# Side-chain replacements in a minibinder against a HicB family antitoxin

The site posed a mixed chemical problem: many carboxylates, which are costly to strip of water, lay beside exposed valines, aromatic rings and backbone groups. It spanned strands, loops and helices of the target, a type II toxin-antitoxin system HicB family antitoxin from Lactobacillus.

Target sequence: MIGWMVAYIIMKNYPVIAKEYDDDGHYFVVTSPNVQGMVVEGDTLDEAIEEASYDIADWFEVKGKIENAVDPSDWYLEDDEKLAYVPVNLINFYKKYGEAEEQ

Starting minibinder, 81 residues: MTEAQRRVARLARARGERFPDLYEAIKDLPFDTVEAVLRNYERGIRLIRRAFADSSPEEVEQAIDTLRLMIVDMLRILRRQ

Computed backbone of the complex, before any changes:
Amino acid sequence: MIGWMVAYIIMKNYPVIAKEYDDDGHYFVVTSPNVQGMVVEGDTLDEAIEEASYDIADWFEVKGKIENAVDPSDWYLEDDEKLAYVPVNLINFYKKYGEAEEQ
Amino acid sequence: MTEAQRRVARLARARGERFPDLYEAIKDLPFDTVEAVLRNYERGIRLIRRAFADSSPEEVEQAIDTLRLMIVDMLRILRRQ
Repeated sequence: MIGWMVAYIIMKNYPVIAKEYDDDGHYFVVTSPNVQGMVVEGDTLDEAIEEASYDIADWFEVKGKIENAVDPSDWYLEDDEKLAYVPVNLINFYKKYGEAEEQ
Repeated sequence: MTEAQRRVARLARARGERFPDLYEAIKDLPFDTVEAVLRNYERGIRLIRRAFADSSPEEVEQAIDTLRLMIVDMLRILRRQ
């Protein structure tokens, strides 16, 4: 059905950097070189990723376009950093801009 | 420490790792002041992204750096009083 295809199409995995901390309980902070100024945290990796997803989606809506991430294979990660992927929900982007981004 | 205070402290530390000048300016301030500074900084970042939506990533980053430096300078002035 078109419903499940739309759900599949409107989600984009976006690469970010996750850093694990244990200096005030165990928590995670997510940043990205491609999302200037984004710093989000969560008690778990999944919670931090969820917060990042809202930030990234909002930025795409502000820009009026979906930015491709710079290839994360070239990223320098510190010992306590790892590559993670944020599933970004683009439904509000497409509602705002319609079919302009169909390709 | 409350849950809200823990989140503010975590964000202050995370941002301070990237920008030691910001950390030094806020680390000794009362919790409510740190929360207000970080909230306004986050809001300022979102406003810059909107105003610079058609700008290069480098220009957006420079604008955010300017905002941070203005905040730090303002806090240093206030602390000297």

Nothing was measured in the laboratory; every structure and outcome came from computational prediction. Each candidate was made from, and compared with, the best design so far, called the template. Replacements were carried forward only when a candidate became the template.

## 1. R10A and R49K

Introducing R10A and R49K into the binder was predicted to weaken binding greatly. Arg10, in helix 1, had formed salt bridges with target Glu41 and Asp43, lain against Tyr27 and hydrogen-bonded to the Asp24 backbone. Binder Arg49, in helix 3, had contacted target Gln36 and Trp59. No reliable complex was obtained. Alanine lacks the charge and reach of arginine, a plausible cause, although the two replacements were not separated.

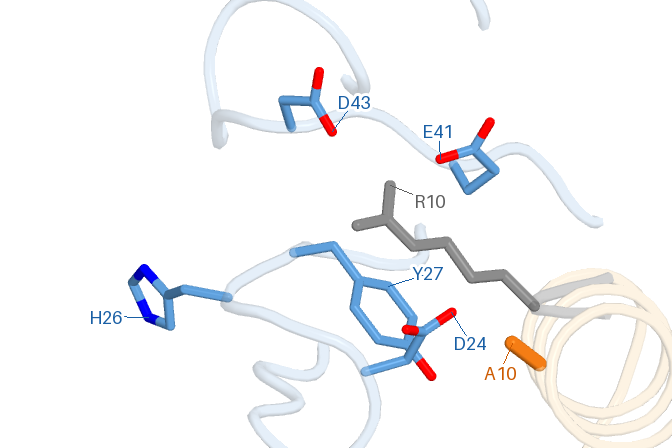
R10A overlaid on the earlier pose, with the old side chain gray, the new one orange and target residues, including Asp24, Tyr27, Glu41 and Asp43, blue. Throughout, dashed lines are the polar contacts of just the one model drawn; some don't hold up in repeat predictions, and the text doesn't count them.

## 2. R7H, A14L and V60H

The computed outcome of R7H, A14L and V60H was a large loss of binding. In helix 1, Arg7 had paired with target Glu41 and Ala14 had rested on target Val29; Val60, in helix 4, had touched target Gln36. The candidate could not be placed with confidence. Mostly neutral histidine may have forfeited the salt bridge, or leucine may have crowded a space suited to a methyl group.

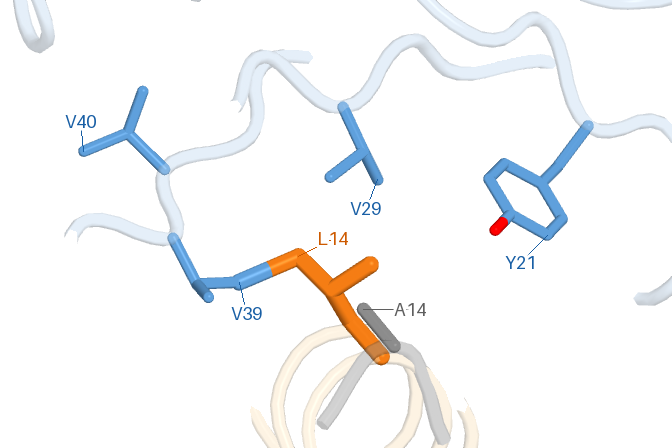
A14L with target Tyr21, Val29, Val39 and Val40.

## 3. R7M and R10I

Predicted affinity following R7M and R10I fell far below that of the template. Both binder arginines had formed salt bridges with target Glu41, and Arg10 had also reached target Asp43. No dependable binding mode emerged, perhaps because two nonpolar side chains left these carboxylates without partners.

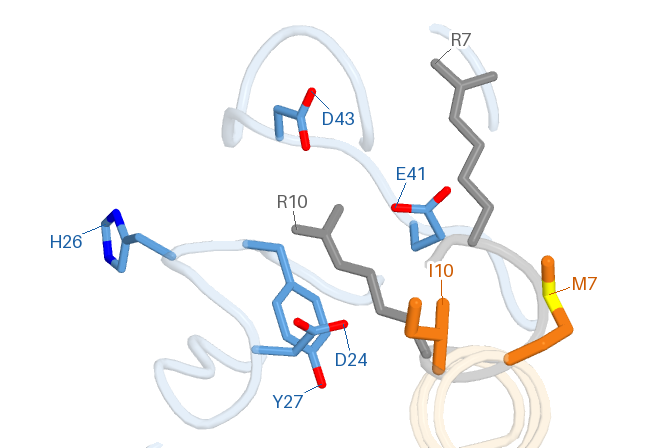
R10I and R7M overlaid on the earlier pose, with target Asp24, Tyr27, Glu41 and Asp43.

## 4. R13K, E17L and R18G

The modelled engagement of the R13K, E17L and R18G variant faded sharply. Binder Arg13 had paired with target Asp23 and hydrogen-bonded to Tyr27, while binder Glu17 had done likewise with target Lys19 and Tyr21. Binder Arg18 had only grazed target Thr31. The new arrangement was uncertain; lost polar contacts and a glycine that loosened helix 1 were both possible causes.

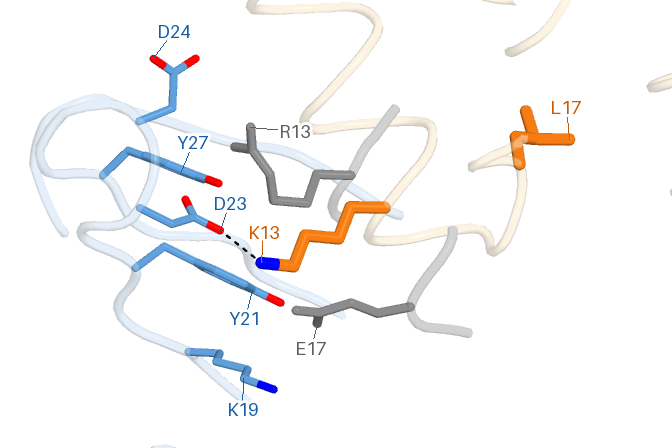
R13K and E17L with target Lys19, Tyr21, Asp23 and Tyr27.

## 5. R7N and E17Y

The helix 1 replacements R7N and E17Y were predicted to weaken binding severely. They removed the binder's half of two ion pairs, Arg7 with target Glu41 and Glu17 with target Lys19. Neutral asparagine and tyrosine could supply neither charge, but without a credible complex their separate effects remained unknown.

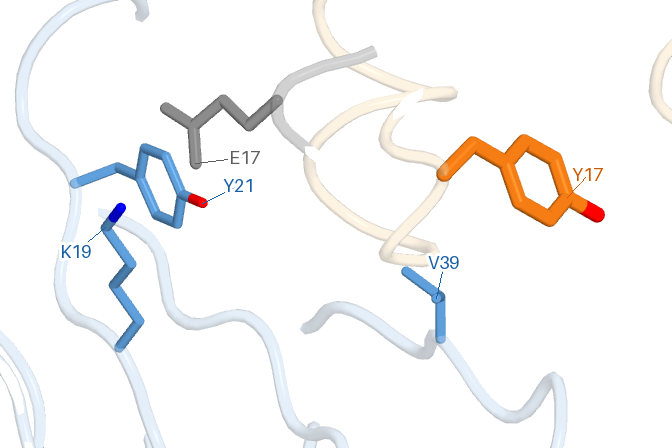
E17Y overlaid on the earlier pose, with target Lys19, Tyr21 and Val39.

## 6. R10K and R50K

The result of R10K and R50K was a large predicted loss of binding, although charge was conserved. Binder Arg10 had linked target Asp24, Tyr27, Glu41 and Asp43, whereas Arg50, in helix 3, had simply leaned on target Val62. No trustworthy pose remained. Lysine's single amino group may have been unable to serve as many partners as the flat guanidinium of Arg10, though R50K could also have contributed.

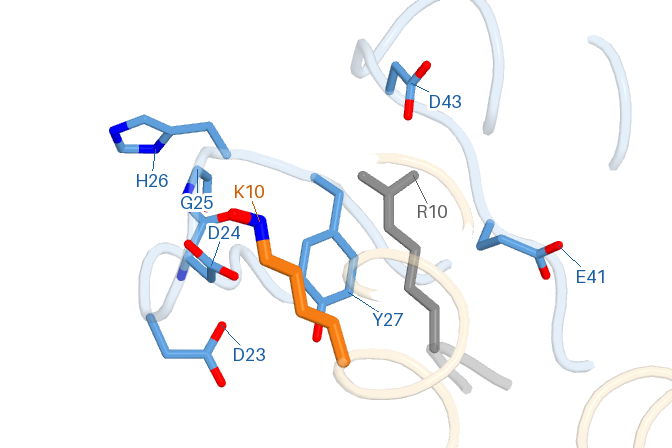
R10K with target Asp24, Tyr27, Glu41 and Asp43.

## 7. E3R, R39E and R43E

Computed affinity following E3R, R39E and R43E increased greatly over the template. Glu3, in helix 1, had placed a negative charge near target Asp43. Arg3 instead formed salt bridges with target Asp43 and Glu41, while binder Arg7 lost its own bridge to the latter. Binder positions 39 and 43, in helix 3, had no persistent target contact before or after.

Turning repulsion into attraction was the simplest explanation, but E3R was not tested alone. All three replacements entered the new template.

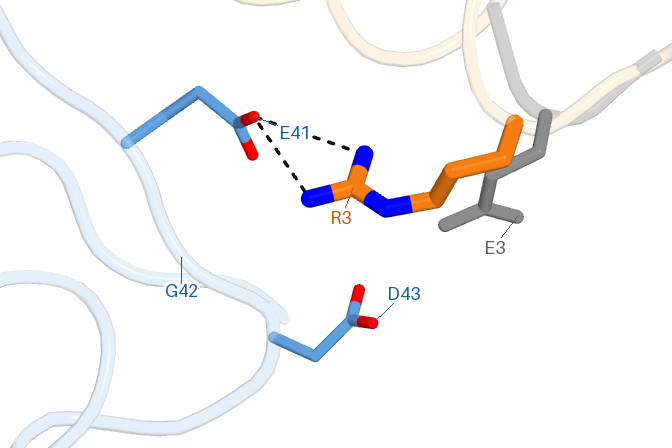
E3R with target Glu41, Gly42 and Asp43.

## 8. R6D and R49T

Engagement of the R6D and R49T variant was predicted to fade markedly. Binder Arg6 had only brushed target Asp24, but binder Arg49 had paired with target Asp55, lain against Trp59 and hydrogen-bonded to the Gln36 backbone. No convincing complex resulted. Threonine was probably too short for those contacts, and aspartate may have been repelled by the target's acidic loop.

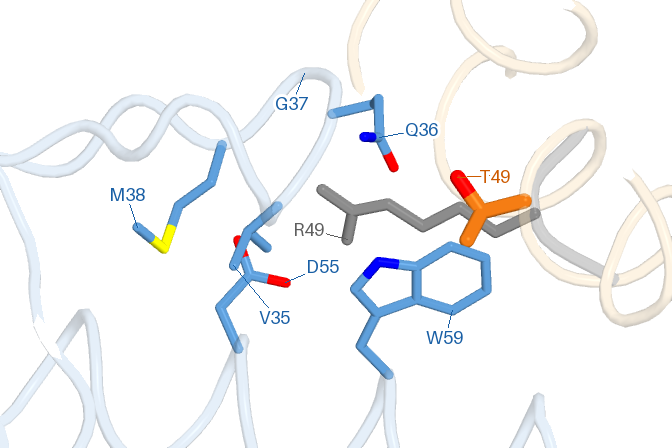
R49T overlaid on the earlier pose, with target Gln36, Asp55 and Trp59.

## 9. R6N, R7D and R13F

Placing R6N, R7D and R13F in helix 1 greatly weakened modelled binding. The three arginines had respectively skimmed target Asp24, rested on Glu41 and paired with Asp23. The binder's position became uncertain, consistent with removing three positive charges and adding a negative one opposite an acidic surface.

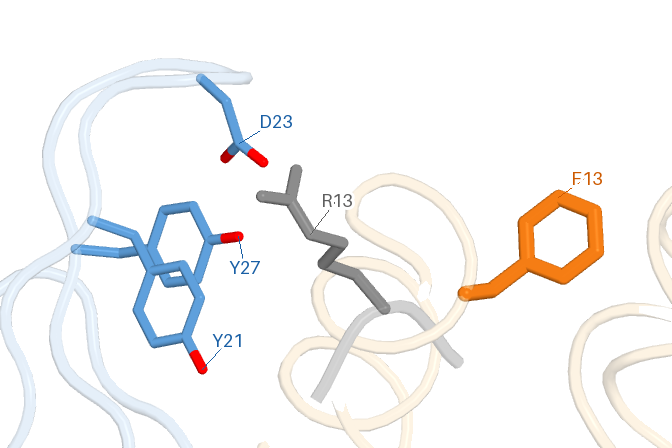
R13F overlaid on the earlier pose, with target Tyr21, Asp23 and Tyr27.

## 10. A14M and E17R

The predicted outcome of A14M and E17R was a heavy loss of binding. Binder Ala14 had sat against target Val29, and binder Glu17 had engaged target Lys19 and Tyr21. With no reliable pose to inspect, crowding by methionine and repulsion between the new arginine and target Lys19 remained inferences.

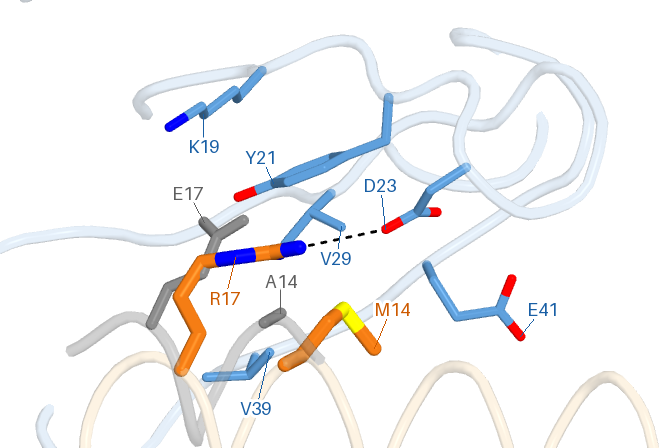
A14M and E17R with target Lys19, Tyr21, Val29 and Val39.

## 11. R15Y and V34P

Predicted affinity following R15Y and V34P rose relative to the template. Tyr15, in helix 1, preserved the arginine's hydrogen bond to the target Gly37 backbone and its contact with Val39, a nonpolar neighbor that may suit a ring. Binder position 34, in helix 3, made no lasting target contact as valine or proline.

The pose shifted, however. Binder Arg7 gained salt bridges with target Glu41 and Glu51 and a hydrogen bond to the Glu41 backbone. Binder Glu17 lost its bridge to target Lys19 and its packing against Tyr21, and binder Ile45 left target Gly37. The gain may have come from this repositioning, which either replacement could have caused. Both were carried forward.

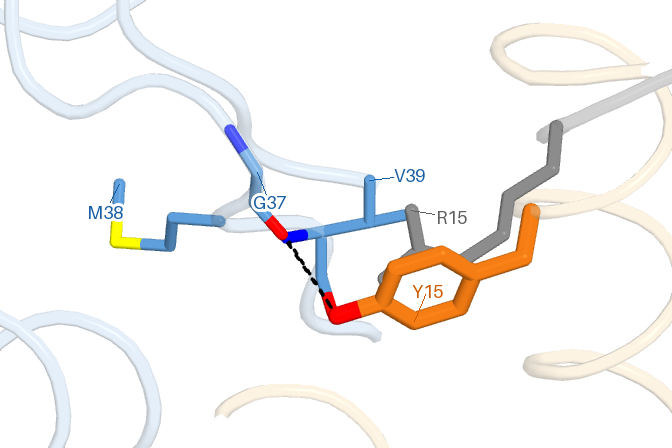
R15Y with target Gly37, Met38 and Val39.

## 12. R6K and R13N

The computed engagement of the R6K and R13N variant dropped steeply. Both binder arginines had paired with target Asp24; Lys6 kept that bridge, whereas Asn13 made no stable contact. Binder Arg18, Arg68 and Arg76 also lost polar contacts with target Tyr21, Asp58 and Glu51, respectively. The pattern suggested a need for a long cation at position 13, without isolating it.

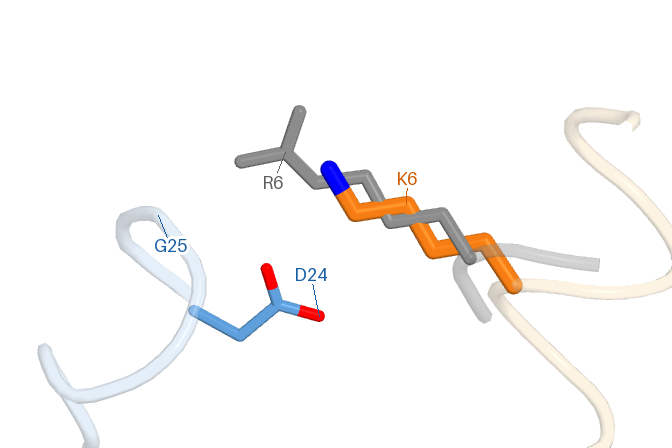
R6K with target Asp24 and Gly25.

## 13. E17A and L69R

E17A and L69R in the binder were expected to weaken binding substantially. Ala17 gave up the hydrogen bond to target Tyr21. In helix 4, Leu69 had nestled against target Gly37, Met38 and Asp55; Arg69 touched Trp59 in place of Asp55 and formed no salt bridge. Binder Arg7 also lost its bridge to target Glu51. An unpaired charge at a packing position may have added to the cost of the missing bonds.

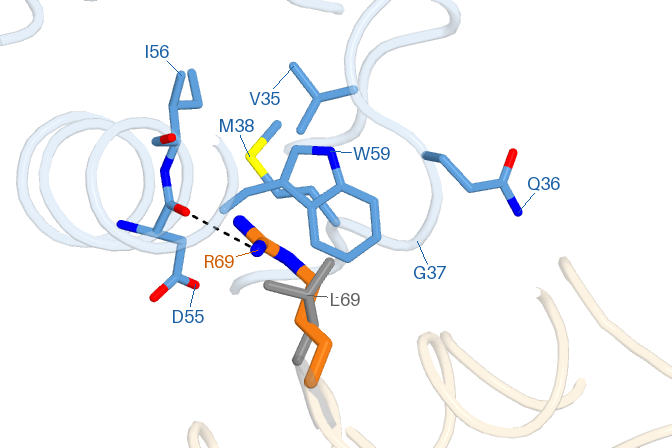
L69R with target Gly37, Met38, Asp55 and Trp59.

## 14. R7Y and D65F

The modelled outcome of R7Y and D65F was a large loss of binding. Binder Tyr7 hydrogen-bonded to target Asp43 but surrendered the arginine's bridges to Glu41 and Glu51. In helix 4, Phe65 lay against target Trp59, whereas Asp65 had paired with target Lys63. The new aromatic contacts apparently did not repay the lost ion pairs.

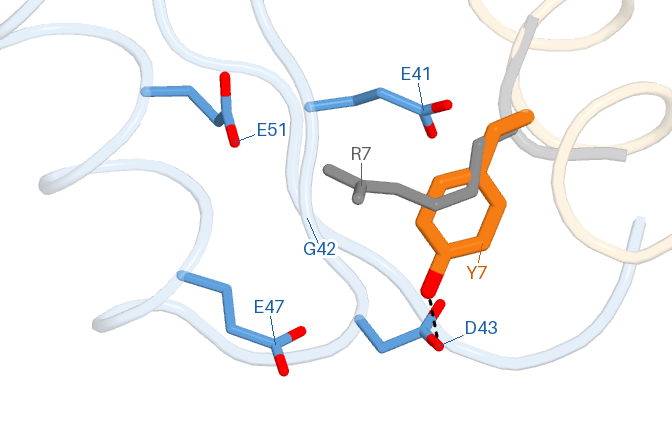
R7Y with target Glu41, Asp43 and Glu51.

## 15. R6K and R76N

Predicted affinity following R6K and R76N decreased greatly. Binder Lys6 still paired with target Asp24. Arg76, in helix 4, had bridged target Glu51 and Asp55 and rested on Tyr54, and the shorter, neutral asparagine retained none of this. That loss seemed the likelier cause, although binder Arg3 and Arg7 also lost bridges to target Glu47 and Glu51, respectively.

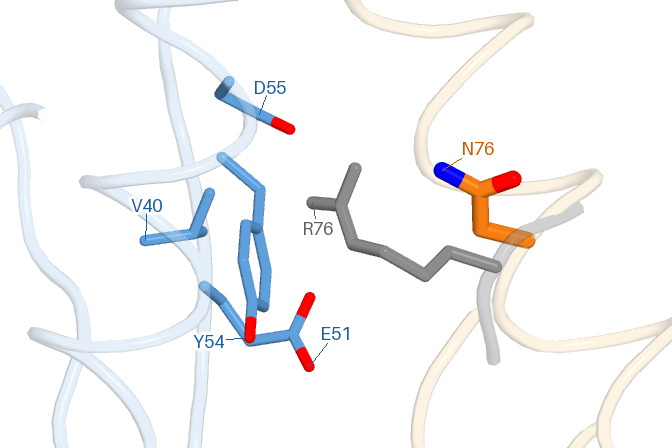
R76N with target Glu51, Tyr54 and Asp55.

## 16. R6A and L69W

Engagement of the R6A and L69W variant was predicted to fade. Binder Ala6 lost the salt bridge to target Asp24. Binder Trp69 kept the leucine's contacts, added target Val35 and Trp59, and hydrogen-bonded to the Gln36 backbone. Yet binder Arg3, Arg7 and Arg10 all lost polar contacts, so the wider packing may have been outweighed by a looser helix 1.

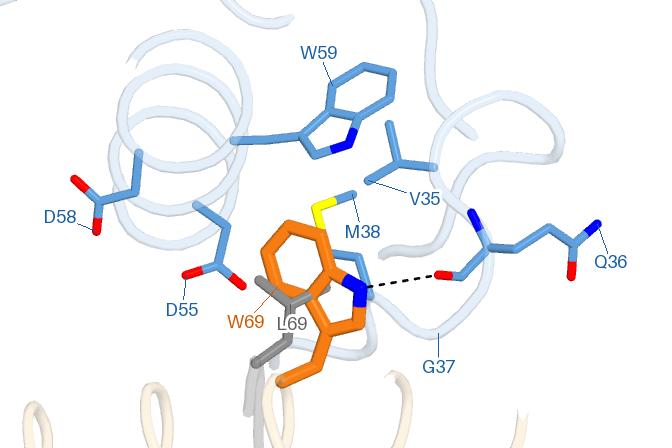
L69W with target Val35, Gln36, Met38 and Trp59.

## 17. R10L and E17N

The helix 1 replacements R10L and E17N severely weakened computed binding. Binder Arg10 had still joined target Asp24, Tyr27, Glu41 and Asp43, and binder Glu17 had hydrogen-bonded to target Tyr21. As with earlier candidates lacking Arg10, no reliable complex emerged. This suggested an anchoring role that nonpolar leucine could not fill, although Arg10 had never been replaced alone.

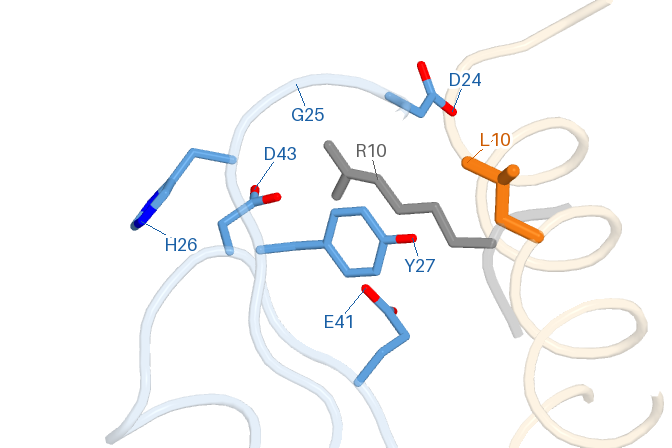
R10L overlaid on the earlier pose, with target Asp24, Tyr27, Glu41 and Asp43.

## 18. R7K and A12L

The outcome of R7K and A12L was a predicted gain in binding. Binder Lys7 kept the packing and salt bridge with target Glu41, lost the backbone hydrogen bond, and paired with target Glu47 instead of Glu51. Leu12, also in helix 1, had no sustained target contact, like the alanine before it. These contacts did not clearly explain the gain. The candidate became the template.

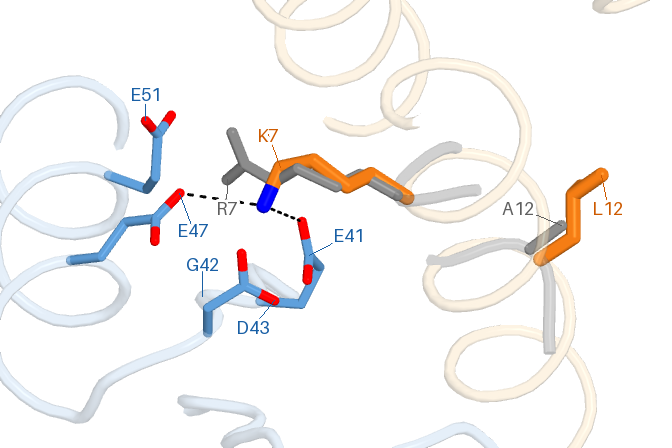
R7K and A12L with target Glu41, Glu47 and Glu51.

## 19. L11R and D65W

Modelled affinity following L11R and D65W fell far below that of the template. Binder Leu11 had covered target Val39, Val40 and Glu41; Arg11 gained a bridge to target Glu51 but left Val39. Binder Trp65 contacted target Gln36, Trp59 and Val62 at the expense of the bridge to Lys63. Binder Arg10 also lost its hydrogen bond to the target Asp24 backbone. Added charge and bulk appeared to be poor substitutes for the original pairings.

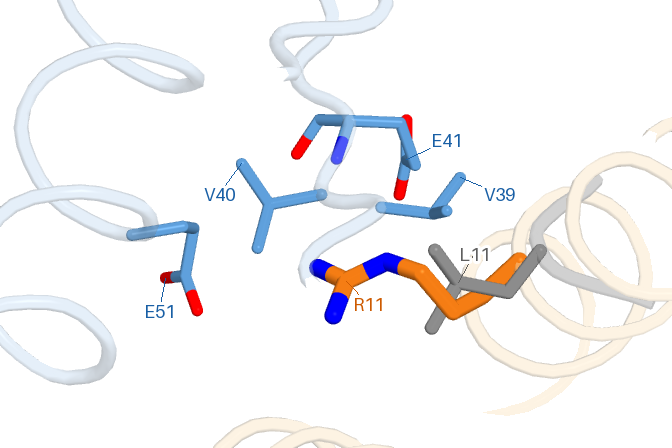
L11R with target Val39, Val40, Glu41 and Glu51.

## Best design and features favored by the predictions

Candidate 18 was the best overall, carrying E3R, R7K, A12L, R15Y, V34P, R39E and R43E. Its interface was modelled with confidence, and its predicted binding was far better than that of the starting design.

Final sequence: MTRAQRKVARLLRAYGERFPDLYEAIKDLPFDTPEAVLENYEEGIRLIRRAFADSSPEEVEQAIDTLRLMIVDMLRILRRQ

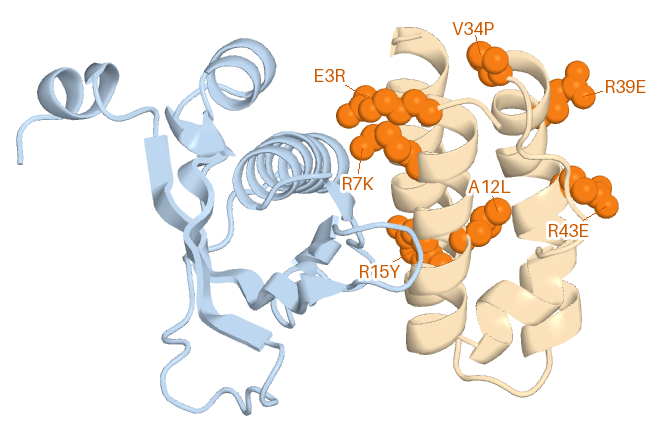
The whole final complex, with the target pale blue, the binder pale orange and side chains that differ from the start as orange spheres.

The predictions favored a positively charged face on binder helix 1, opposite target Asp24, Glu41, Asp43 and Glu47. It centered on Arg10, supported by arginines at positions 3, 6 and 13 and lysine or arginine at 7. Beside it, uncharged Leu11, small Ala14 and Tyr15 covered the target's valines, while binder Glu17 met target Lys19 and Tyr21. On helix 4, the favored residues were Asp65 opposite target Lys63, Leu69 against target Gly37 and Met38, and Arg76 reaching target Glu51 and Asp55.

Because replacements always came in groups, these preferences remained inferences. The predictions disfavored removing cations opposite the target's acids, exchanging binder Arg10 even for lysine, enlarging Ala14, replacing the carboxylates at positions 17 and 65, and putting arginine at the packing positions 11 and 69.